# Seminar: Designing a Nanobody Against the C-Terminal Domain of FtsZ

The target was the C-terminal domain of the cell division protein FtsZ from Arcobacteraceae, and the binder was a nanobody of 113 residues. FtsZ is the tubulin-like protein that assembles into a ring where a bacterium divides.

Target sequence: MNENIIVDDADYKTILSKGGRVERFSGSFHNNDSEESVLKPIMNDLKYAKGLLVKFTLSNEDLSLGDIEKFMIKINEITNKDAAIIFGVYYEDLKAGTFKCDILISGLPEN

Starting nanobody sequence: QVQLQESGGGLVQAGGSLRLSCAASGNISSRLIMGWYRQAPGKEREFVAAIFRFGTTKYADSVKGRFTISRDNAKNTVYLQMNSLKPEDTAVYYCASRYRGYWGQGTQVTVSS

In silico complex, binder last:
């Protein structure tokens, strides 16, 4: 049973209220891609984040939450332990085996 | 909205066991990650264990094989079973969802030699 996990306005307000520098990341991936390859572009930002909002959009043909759980586990592991983390999960008509990831990172130190 | 309350801490002799509970208000089954952290005097808070919505668990190396995290979504509760306790396990234990940064107030565990 595929069920959306909805991110609402209060979730966005929570993450954006962390202040600091804000970064965004978006990409399309296969569920067999390694955690490291998916997260490589933001690995350092996750260490210093105070807020993290992660939206997964999964192929409704063949993916479920269990197929991408490894990415959530890795994000939890590498993200600043004091950071709030909000996950959203949605389903769309995408190519089989693929998902999109849209991430909002807040509370980063200024450059 | 989730509020978290830890219980089950106390004083125990080395080699003993304790079971911590984390009662949540609100629907804990919608939380993808629940976890336990601990903080000993003079140390930074450290990760102990996490459980994901579908039952995957992760543990700090220092507690693997001795501690077990579980969740009962019907009771809105997360548990930490701590066996073979050592004095170095002495700490305040915190339950956390990371969703919007929610933390419990903590429960003291003291392991005497």
């Amino acid at each position: 049973m595929n069920e959306n996990i909805i991110v609402d306005d209060a979730d966005y307000k929570t993450i954006l209220s962390k202040g600091g520098r804000v970064e965004r990341f978006s990409g399309s991936f296969h569920n067999n891609d390694s955690e490291e390859s998916v997260l490589k572009p933001i690995m350092n930002d996750l260490k210093y984040a105070k807020g993290l909002l992660v939206k997964f959009t999964l192929s409704n043909e063949d993916l479920s939450l269990g197929d991408i759980e490894k990415f959530m586990i890795k994000i939890n592991e590498i993200t600043n332990k004091d950071a709030a983390i909000i996950f959203g999960v949605y389903y769309e008509d995408l190519k089989a085996g693929t998902f999109k990831c849209d991430i909002l990172i807040s509370g980063l130190p200024e450059n | 909205q989730v509020q978290l309350q830890e219980s089950g801490g106390g004083l125990v002799q080395a080699g003993g066991s304790l079971r911590l509970s984390c009662a949540a208000s609100g629907n804990i089954s919608s939380r993808l990650i629940m976890g336990w952290y601990r903080q000993a005097p003079g140390k930074e808070r450290e990760f102990v264990a996490a459980i994901f919505r579908f039952g995957t668990t992760k543990y700090a190396d220092s507690v693997k094989g001795r501690f077990t995290i579980s969740r009962d979504n019907a009771k809105n509760t997360v548990y930490l079973q701590m066996n073979s306790l050592k004095p170095e396990d002495t700490a305040v234990y915190y339950c956390a969802s990371r969703y919007r940064g929610y933390w419990g107030q903590g429960t003291q565990v003291t392991v005497s030699s």

Residues are numbered sequentially along each chain shown, so the nanobody numbers don't follow an antibody scheme. The structures and the binding outcomes in this talk were all produced by a structure prediction model, and none was measured in a laboratory.

The site combined greasy and charged surface. On the target, Ile5, Leu65, Ile73, Ile86 and Phe87 offered hydrophobic contact, while Glu3, Asp8, Asp11, Glu69 and Glu77 supplied negative charge. In the starting model, the nanobody's CDR1 met Ile5, Asn76 and Phe87. Its CDR2 lay along the helix carrying Glu69 and Ile73, and its CDR3 reached Asp8, Asp11 and the strand around Ile85. Each mutant below was made from the best design so far and compared with it.

## 1. Ile33 to Leu with Arg100 to Gly

The first mutant carried two mutations. Ile33, in CDR1, packed against the target's Asn76 and Phe87. Arg100, in CDR3, formed salt bridges with Asp8 and Asp11 and packed on Ala10, Thr14 and Ile86. Leucine kept position 33 greasy, while glycine removed the side chain at 100 altogether.

The double mutant ranked far lower, so the starting design stayed in place. The model could not settle on how it docked, leaving no new contacts to read. Losing a positive charge that faced two aspartates probably hurt, but the pair was not separated.

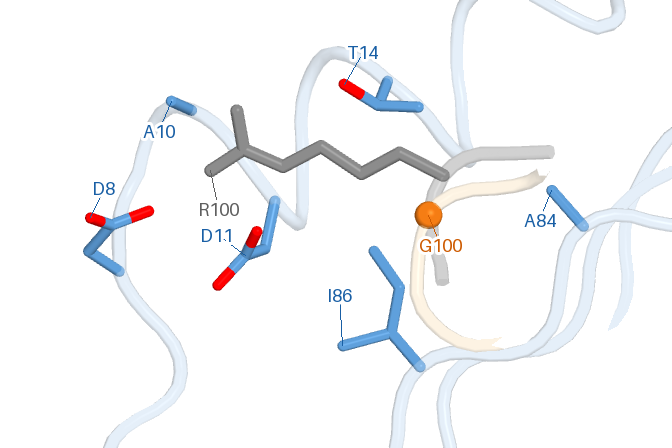
Close-up of Arg100 to Gly near the target's Asp8, Asp11 and Thr14, with the old side chain in gray, the new residue in orange and the target's residues in blue. The close-ups each come from a single predicted structure, whose polar contacts are dashed; the text goes by what most predictions agree on, which may be fewer bonds.

## 2. Thr56 to Leu

Thr56 sat in CDR2, where it hydrogen-bonded to the target's Glu69 and packed on Ile73. Leucine is greasier and has no hydroxyl.

This was a large predicted loss, and the mutation was dropped. No reliable placement came out of the model. A likely reason is that leucine could suit Ile73 but could not hydrogen-bond to Glu69.

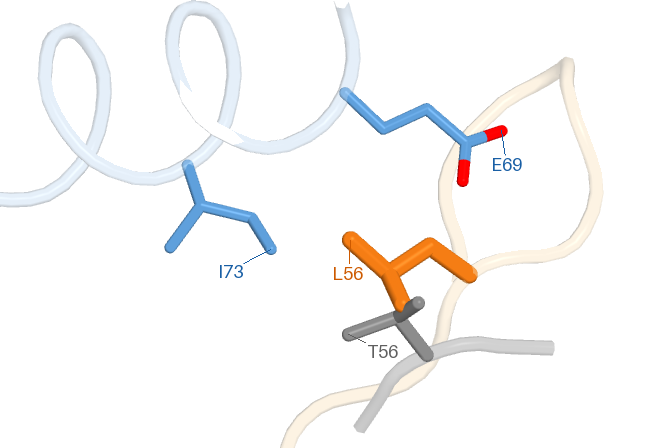
Close-up of Thr56 to Leu beside the target's Glu69 and Ile73.

## 3. Tyr99 to Gln

Tyr99, in CDR3, hydrogen-bonded to the target's Asp11 and packed on Asp11 and Ile86. Glutamine is polar and can still hydrogen-bond, but it has no aromatic ring.

The mutant was expected to be a far weaker binder, and Tyr99 was kept. Its docking was too uncertain to yield contacts. The missing ring, with its broad surface for packing, may be what counted.

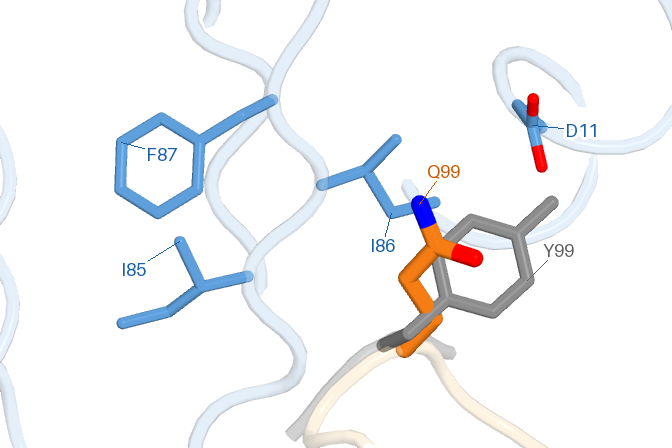
Close-up of Tyr99 to Gln with the target's Asp11, Ile85, Ile86 and Phe87.

## 4. Gly101 to Pro

Gly101 followed the CDR3 residues that did most of the touching, and itself only grazed the target's Ala84. Proline put a rigid ring where there had been no side chain.

The mutation was predicted to be very harmful, and glycine stayed. The mutant had no trustworthy bound model. So slight a contact can't explain so large a loss. Proline's stiffness may have disturbed the loop that carried the neighboring contacts.

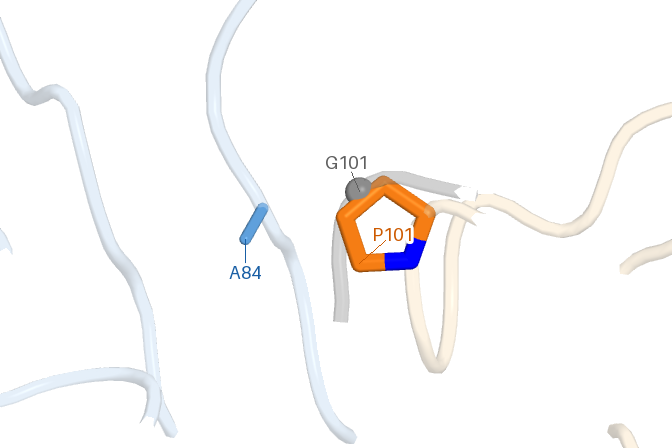
Close-up of Gly101 to Pro near the target's Ala84.

## 5. Ile33 to Val

This mutation returned to Ile33 in CDR1, which packed on the target's Asn76 and Phe87. Valine is also greasy and branched, but one carbon smaller.

The valine mutant ranked far lower than the best design so far, which still carried Ile33. Where it would sit on the target remained unclear. The smaller side chain may have filled the space by Phe87 less well, though one missing carbon seems a modest cause for such a drop.

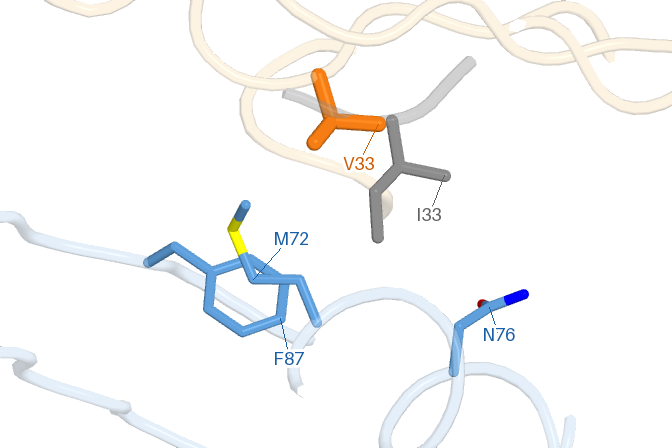
Close-up of Ile33 to Val with the target's Met72, Asn76 and Phe87.

## 6. Tyr99 to Ser

At position 99, tyrosine still held its hydrogen bond to the target's Asp11 and its packing on Asp11 and Ile86. Serine keeps a hydroxyl but loses the whole ring.

Binding was predicted to weaken greatly, and the mutation was not carried forward. Again there was no dependable interface to inspect. Serine and glutamine can both hydrogen-bond, yet both fared badly here, which fits the idea that the aromatic bulk mattered.

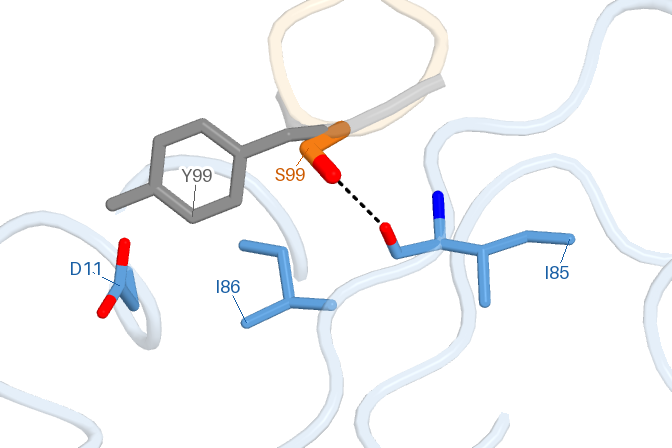
Close-up of Tyr99 to Ser with the target's Asp11, Ile85 and Ile86.

## 7. Arg98 to Tyr

Arg98 was the busiest residue in CDR3. Its side chain hydrogen-bonded to the target's Asn76 and to the backbone of Asn76, Asn80 and Ala83. It also packed on Lys81 and Ile85, and its own backbone paired with that of Ile85. Tyrosine brought an aromatic ring with a single hydroxyl.

A large predicted loss followed, and arginine remained. The model gave no firm answer about the mutant's position. Tyrosine probably could not replace so many hydrogen bonds at once.

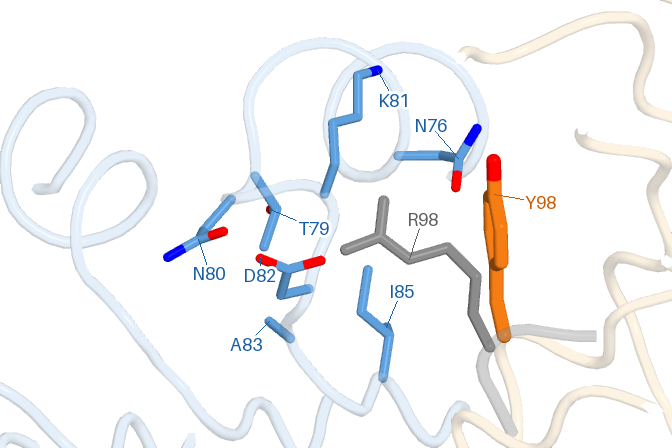
Close-up of Arg98 to Tyr with the target's Asn76, Asn80, Lys81, Ala83 and Ile85.

## 8. Ile33 to Leu with Phe52 to Val

Two mutations came together here. Ile33, in CDR1, packed on the target's Asn76 and Phe87, and Phe52, in CDR2, packed on Glu69 and Ile73. Leucine rearranged the greasy side chain at 33, and valine shrank the one at 52.

The double mutant ranked far higher and became the best design so far, so Leu33 and Val52 were both carried forward. Leu33 now touched Met72 and Ile73 as well as Asn76 and Phe87. Val52 kept both of Phe52's contacts, and the unchanged Thr56 gained a backbone hydrogen bond to Glu69 and packed on it. Better greasy contact around Leu33 may have helped, but this mutant could not divide the credit.

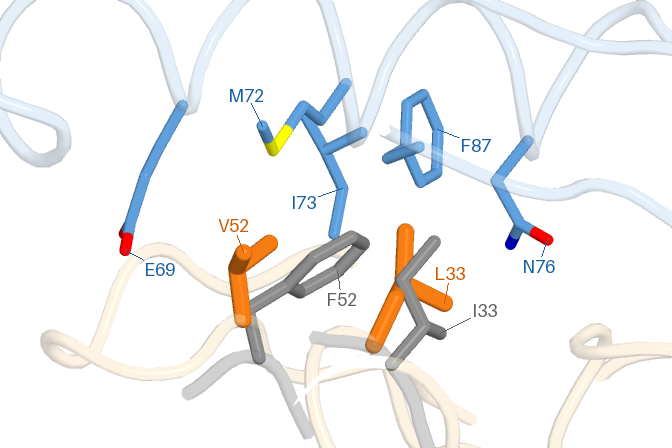
Close-up of Ile33 to Leu and Phe52 to Val with the target's Glu69, Met72, Ile73, Asn76 and Phe87.

## 9. Val52 to Phe with Thr56 to Leu

Both mutations fell in CDR2. Val52 packed on the target's Glu69 and Ile73. Thr56 packed on the same two residues and hydrogen-bonded to Glu69 through both its side chain and its backbone. Phenylalanine restored the starting residue at 52, while leucine again took away the hydroxyl at 56.

This pair was expected to bind far more weakly, and neither mutation was kept. No pose could be relied on. Leucine at 56 had already done badly alone in the starting design, so losing the side-chain bond to Glu69 is a plausible cause. What Phe52 contributed remained unknown.

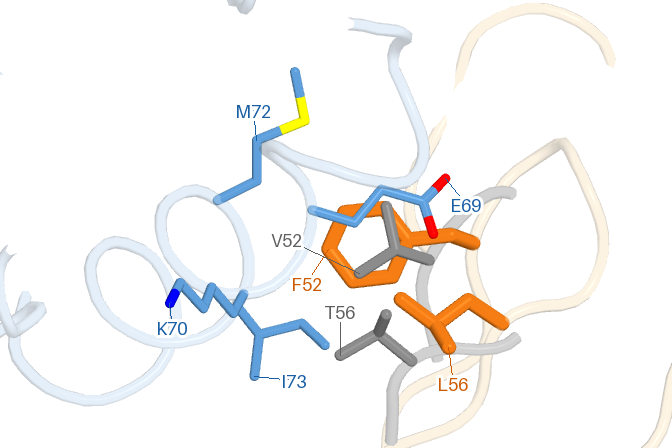
Close-up of Thr56 to Leu and Val52 to Phe with the target's Glu69, Lys70, Met72 and Ile73.

## 10. Arg100 to Tyr

In the best design so far, Arg100 of CDR3 formed a salt bridge with the target's Asp11 and packed on Ala10 and Thr14. Tyrosine is large too, but uncharged.

The mutant ranked lower, a plain loss, and Arg100 stayed. Tyr100 kept only the packing on Thr14. Beside Asp11, an aromatic ring was probably a poor substitute for a positive charge.

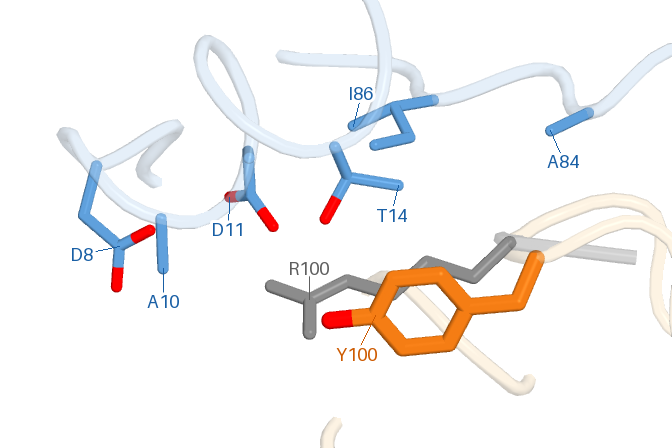
Close-up of Arg100 to Tyr with the target's Asp8, Ala10, Asp11 and Thr14.

## 11. Lys58 to Ser

Lys58, at the end of CDR2, packed on the target's Ile73 and formed a salt bridge with Glu77. Serine is much shorter and carries no charge.

The mutation was predicted to be helpful, a plain gain, and Ser58 joined the best design so far. Serine packed on both Ile73 and Glu77, and Arg100 added packing on Asp11. The contacts don't really explain a gain that came with a lost salt bridge. Perhaps a small side chain simply fitted this edge more easily.

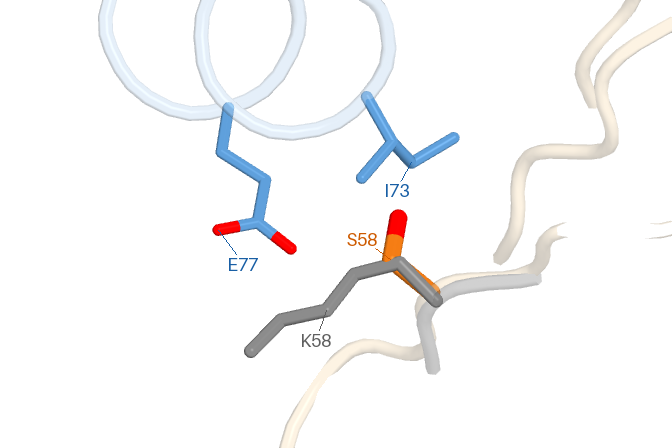
Close-up of Lys58 to Ser with the target's Ile73 and Glu77.

## 12. Ser29 to Val

Ser29 lay in CDR1, just brushing the target's Ile5, Ile6 and Phe87. Valine swapped its small polar side chain for a greasy one.

A plain predicted loss resulted, and serine was retained. Val29 held no lasting contact with the target. Nearby, Leu33 lost its packing on Met72 while Val52 gained some. Valine's extra bulk may have shifted CDR1 a little, though the contact changes were small.

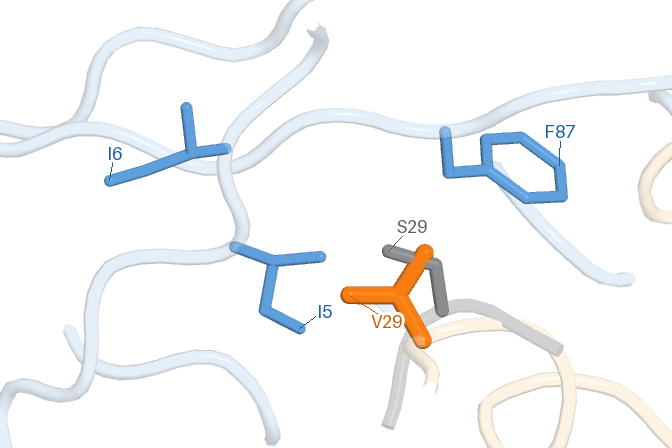
Close-up of Ser29 to Val near the target's Ile5, Ile6 and Phe87.

## 13. Ser30 to Ala

Ser30, next door in CDR1, had no lasting contact with the target. Alanine removed only its hydroxyl.

The alanine mutant was predicted to strengthen binding by a plain margin, and Ala30 was carried forward. Ala30 touched nothing on the target either. Elsewhere, the nanobody's Arg53 gained a salt bridge with Glu3, while its Glu44 lost one with Lys81. That even exchange, away from the mutation, doesn't explain the improvement.

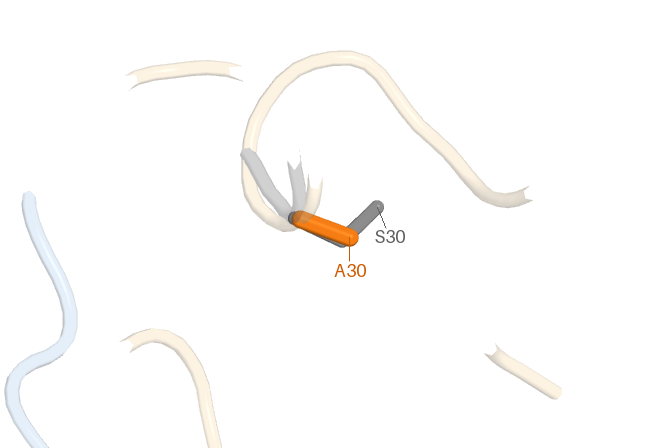
Close-up of Ser30 to Ala, with no target residue close enough to be drawn.

## 14. Ser58 to Leu

Ser58 of CDR2 packed on the target's Ile73 and Glu77. Leucine offered more greasy surface at the same spot.

The mutant was expected to be a plainly weaker binder, so Ser58 remained. Leu58 still packed on Ile73 and Glu77, and Arg98 even gained a hydrogen bond to the backbone of Asn76. The contact list therefore doesn't account for the loss. One possibility is that a bulky, greasy side chain sat poorly beside charged Glu77.

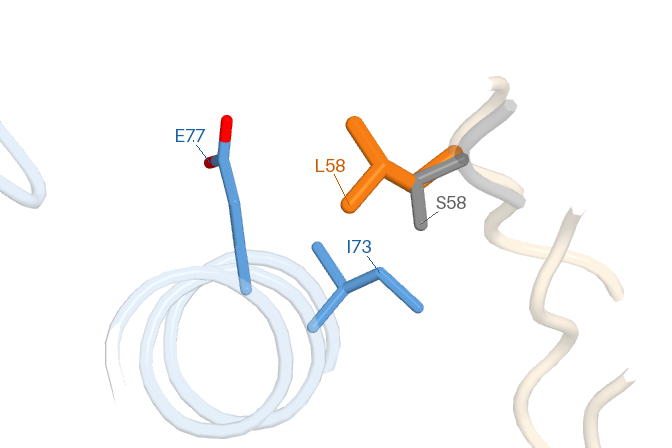
Close-up of Ser58 to Leu with the target's Ile73 and Glu77.

## 15. Ser29 to Ala with Thr56 to Lys

This mutant changed two loops. Ser29, in CDR1, lightly touched the target's Ile5, Ile6 and Phe87. Thr56, in CDR2, packed on Glu69 and Ile73 and hydrogen-bonded to Glu69 through side chain and backbone. Alanine trimmed position 29, and lysine put a long positive chain at 56.

The pair ranked lower by a plain margin, and neither mutation was kept. Ala29 still brushed Ile5 and Phe87. Lys56 packed on Lys70 and Ile73 but lost every contact with Glu69, while Val52 picked up Met72. Placing one positive charge against another was probably unfavorable, although the share due to Ala29 is unknown.

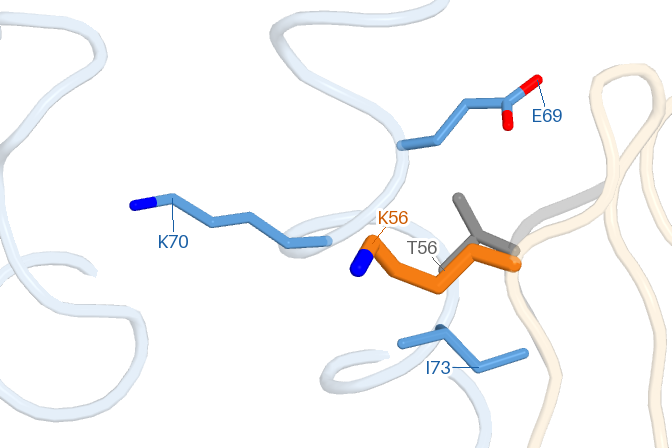
Close-up of Thr56 to Lys with the target's Glu69, Lys70 and Ile73.

## 16. Arg98 to Val with Gly101 to Asp

Both mutations were in CDR3. Arg98 hydrogen-bonded through its side chain to the target's Asn76 and to the backbone of Asn80 and Ala83, packed on Lys81 and Ile85, and paired backbone to backbone with Ile85. Gly101 only grazed Ala84. Valine was short and greasy, and aspartate brought a negative charge.

The double mutant was predicted to bind far more weakly, and both mutations were left behind. Asp101 did form a salt bridge with Lys18, and Val98 kept the backbone pairing and packed on Ile85 and Phe87. Arg100 picked up hydrogen bonds to Asn76 and the backbone of Asn80, but lost its salt bridge with Asp8. Tyr99 no longer packed on Asp11, and Arg53 lost a backbone hydrogen bond to Glu69. Valine could not make Arg98's side-chain hydrogen bonds, a likely cost that the new salt bridge did not offset.

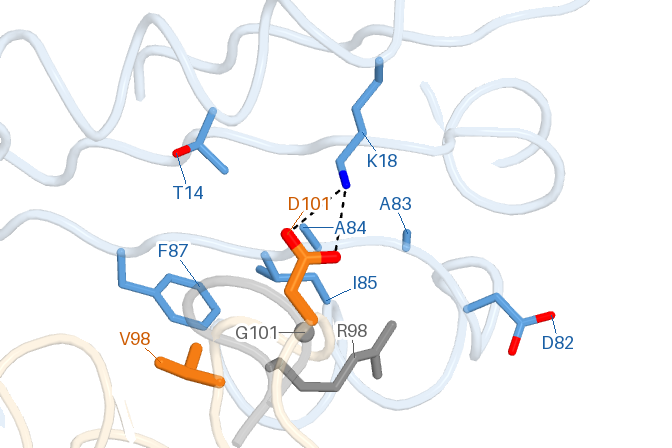
Close-up of Arg98 to Val and Gly101 to Asp with the target's Lys18, Ala83, Ala84, Ile85 and Phe87.

## 17. Arg98 to Leu

Arg98 again had its side-chain hydrogen bonds to the target's Asn76, Asn80 and Ala83, its packing on Lys81 and Ile85, and its backbone pairing with Ile85. Leucine is greasy and cannot hydrogen-bond through its side chain.

This single mutation was a large predicted loss, and Arg98 stayed. The mutant's binding mode could not be resolved. Tyrosine, valine and leucine had now all fared badly here, though valine was tested alongside another mutation. The shared shortfall was probably arginine's capacity for several hydrogen bonds.

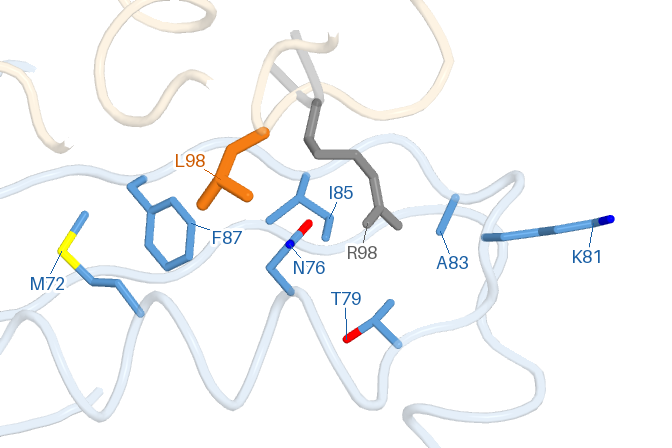
Close-up of Arg98 to Leu with the target's Asn76, Lys81, Ala83, Ile85 and Phe87.

## 18. Ser58 to Asp

Ser58 packed on the target's Ile73 and Glu77 at the end of CDR2. Aspartate is still small and polar, but negatively charged.

The mutation was predicted to be very harmful, and serine was kept. The model offered no convincing complex. Repulsion between Asp58 and the negative Glu77 is a reasonable explanation.

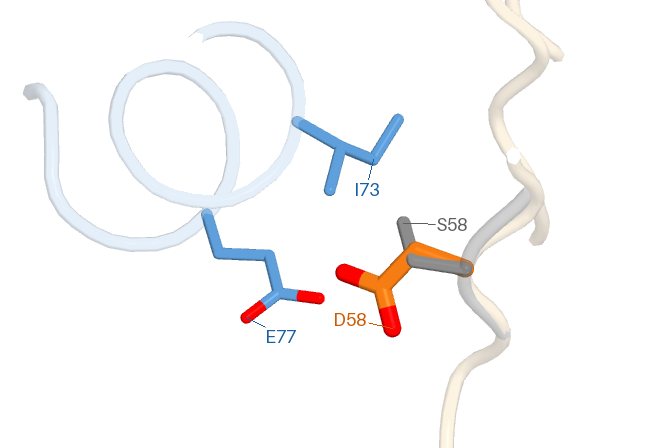
Close-up of Ser58 to Asp, laid onto the earlier design's pose, with the target's Ile73 and Glu77.

## 19. Leu33 to Ile

Leu33, in CDR1, packed on the target's Met72, Asn76 and Phe87. Isoleucine, the starting residue, has the same size and greasiness but branches closer to the backbone.

The mutant ranked far lower, so Leu33 held its place. Ile33 touched the same three residues, and Val52 gained Met72. Farther away, Ile28 lost Ile5, Tyr99 lost its backbone pairing with Ile85, and Arg100 lost its salt bridge with Asp8. The local contacts don't explain the drop. The different side-chain shape may have unsettled the fit more widely.

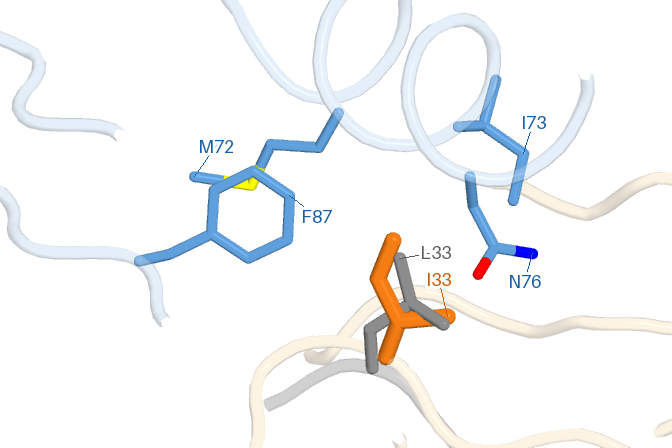
Close-up of Leu33 to Ile with the target's Met72, Ile73, Asn76 and Phe87.

## The final design

The best design overall was the one carrying Ser30 to Ala, Ile33 to Leu, Phe52 to Val and Lys58 to Ser. It ranked far higher than the starting nanobody, with a confidently predicted interface.

Final nanobody sequence: QVQLQESGGGLVQAGGSLRLSCAASGNISARLLMGWYRQAPGKEREFVAAIVRFGTTSYADSVKGRFTISRDNAKNTVYLQMNSLKPEDTAVYYCASRYRGYWGQGTQVTVSS

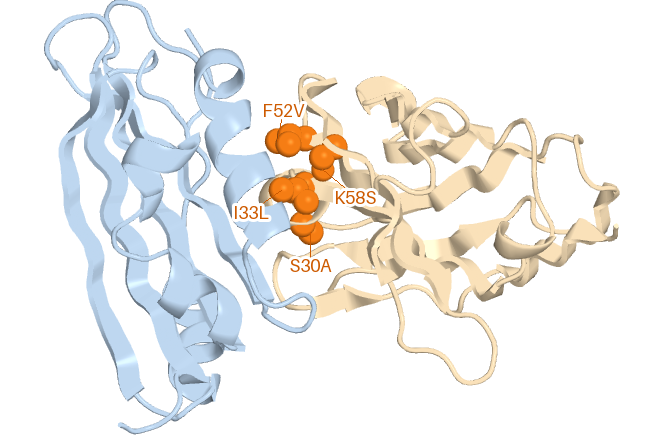
The whole final complex, with the target in pale blue, the binder in pale orange and the side chains that differ from the start as orange spheres.

## What this target wants from a binder

The predictions favored a CDR3 that kept Arg98, Tyr99 and Arg100 together. Position 98 needed a side chain able to make several hydrogen bonds around Asn76, Asn80 and Ala83. Position 99 needed an aromatic ring near Asp11 and Ile86, since small or merely polar replacements failed. Position 100 favored a positive charge facing Asp8 and Asp11. Gly101 was best left alone, although its aspartate mutant also changed Arg98.

In CDR2, threonine at 56 suited Glu69 better than leucine or, in a paired test, lysine. Position 58 favored small, uncharged serine over lysine, leucine and especially aspartate, which is best avoided beside Glu77. Val52 belonged to a successful pair, but its own share was never isolated. Arg53, reaching Glu3, and Phe54, packing on Leu65, also carried contacts, but neither was mutated.

In CDR1, position 33 favored leucine against Met72, Asn76 and Phe87 in the improved design, where a return to isoleucine was costly. Ser29 was better not replaced by valine, and the alanine result there was clouded by its partner mutation. Alanine at 30 was predicted to help without touching the target, a reminder that a contact list doesn't capture everything behind a prediction.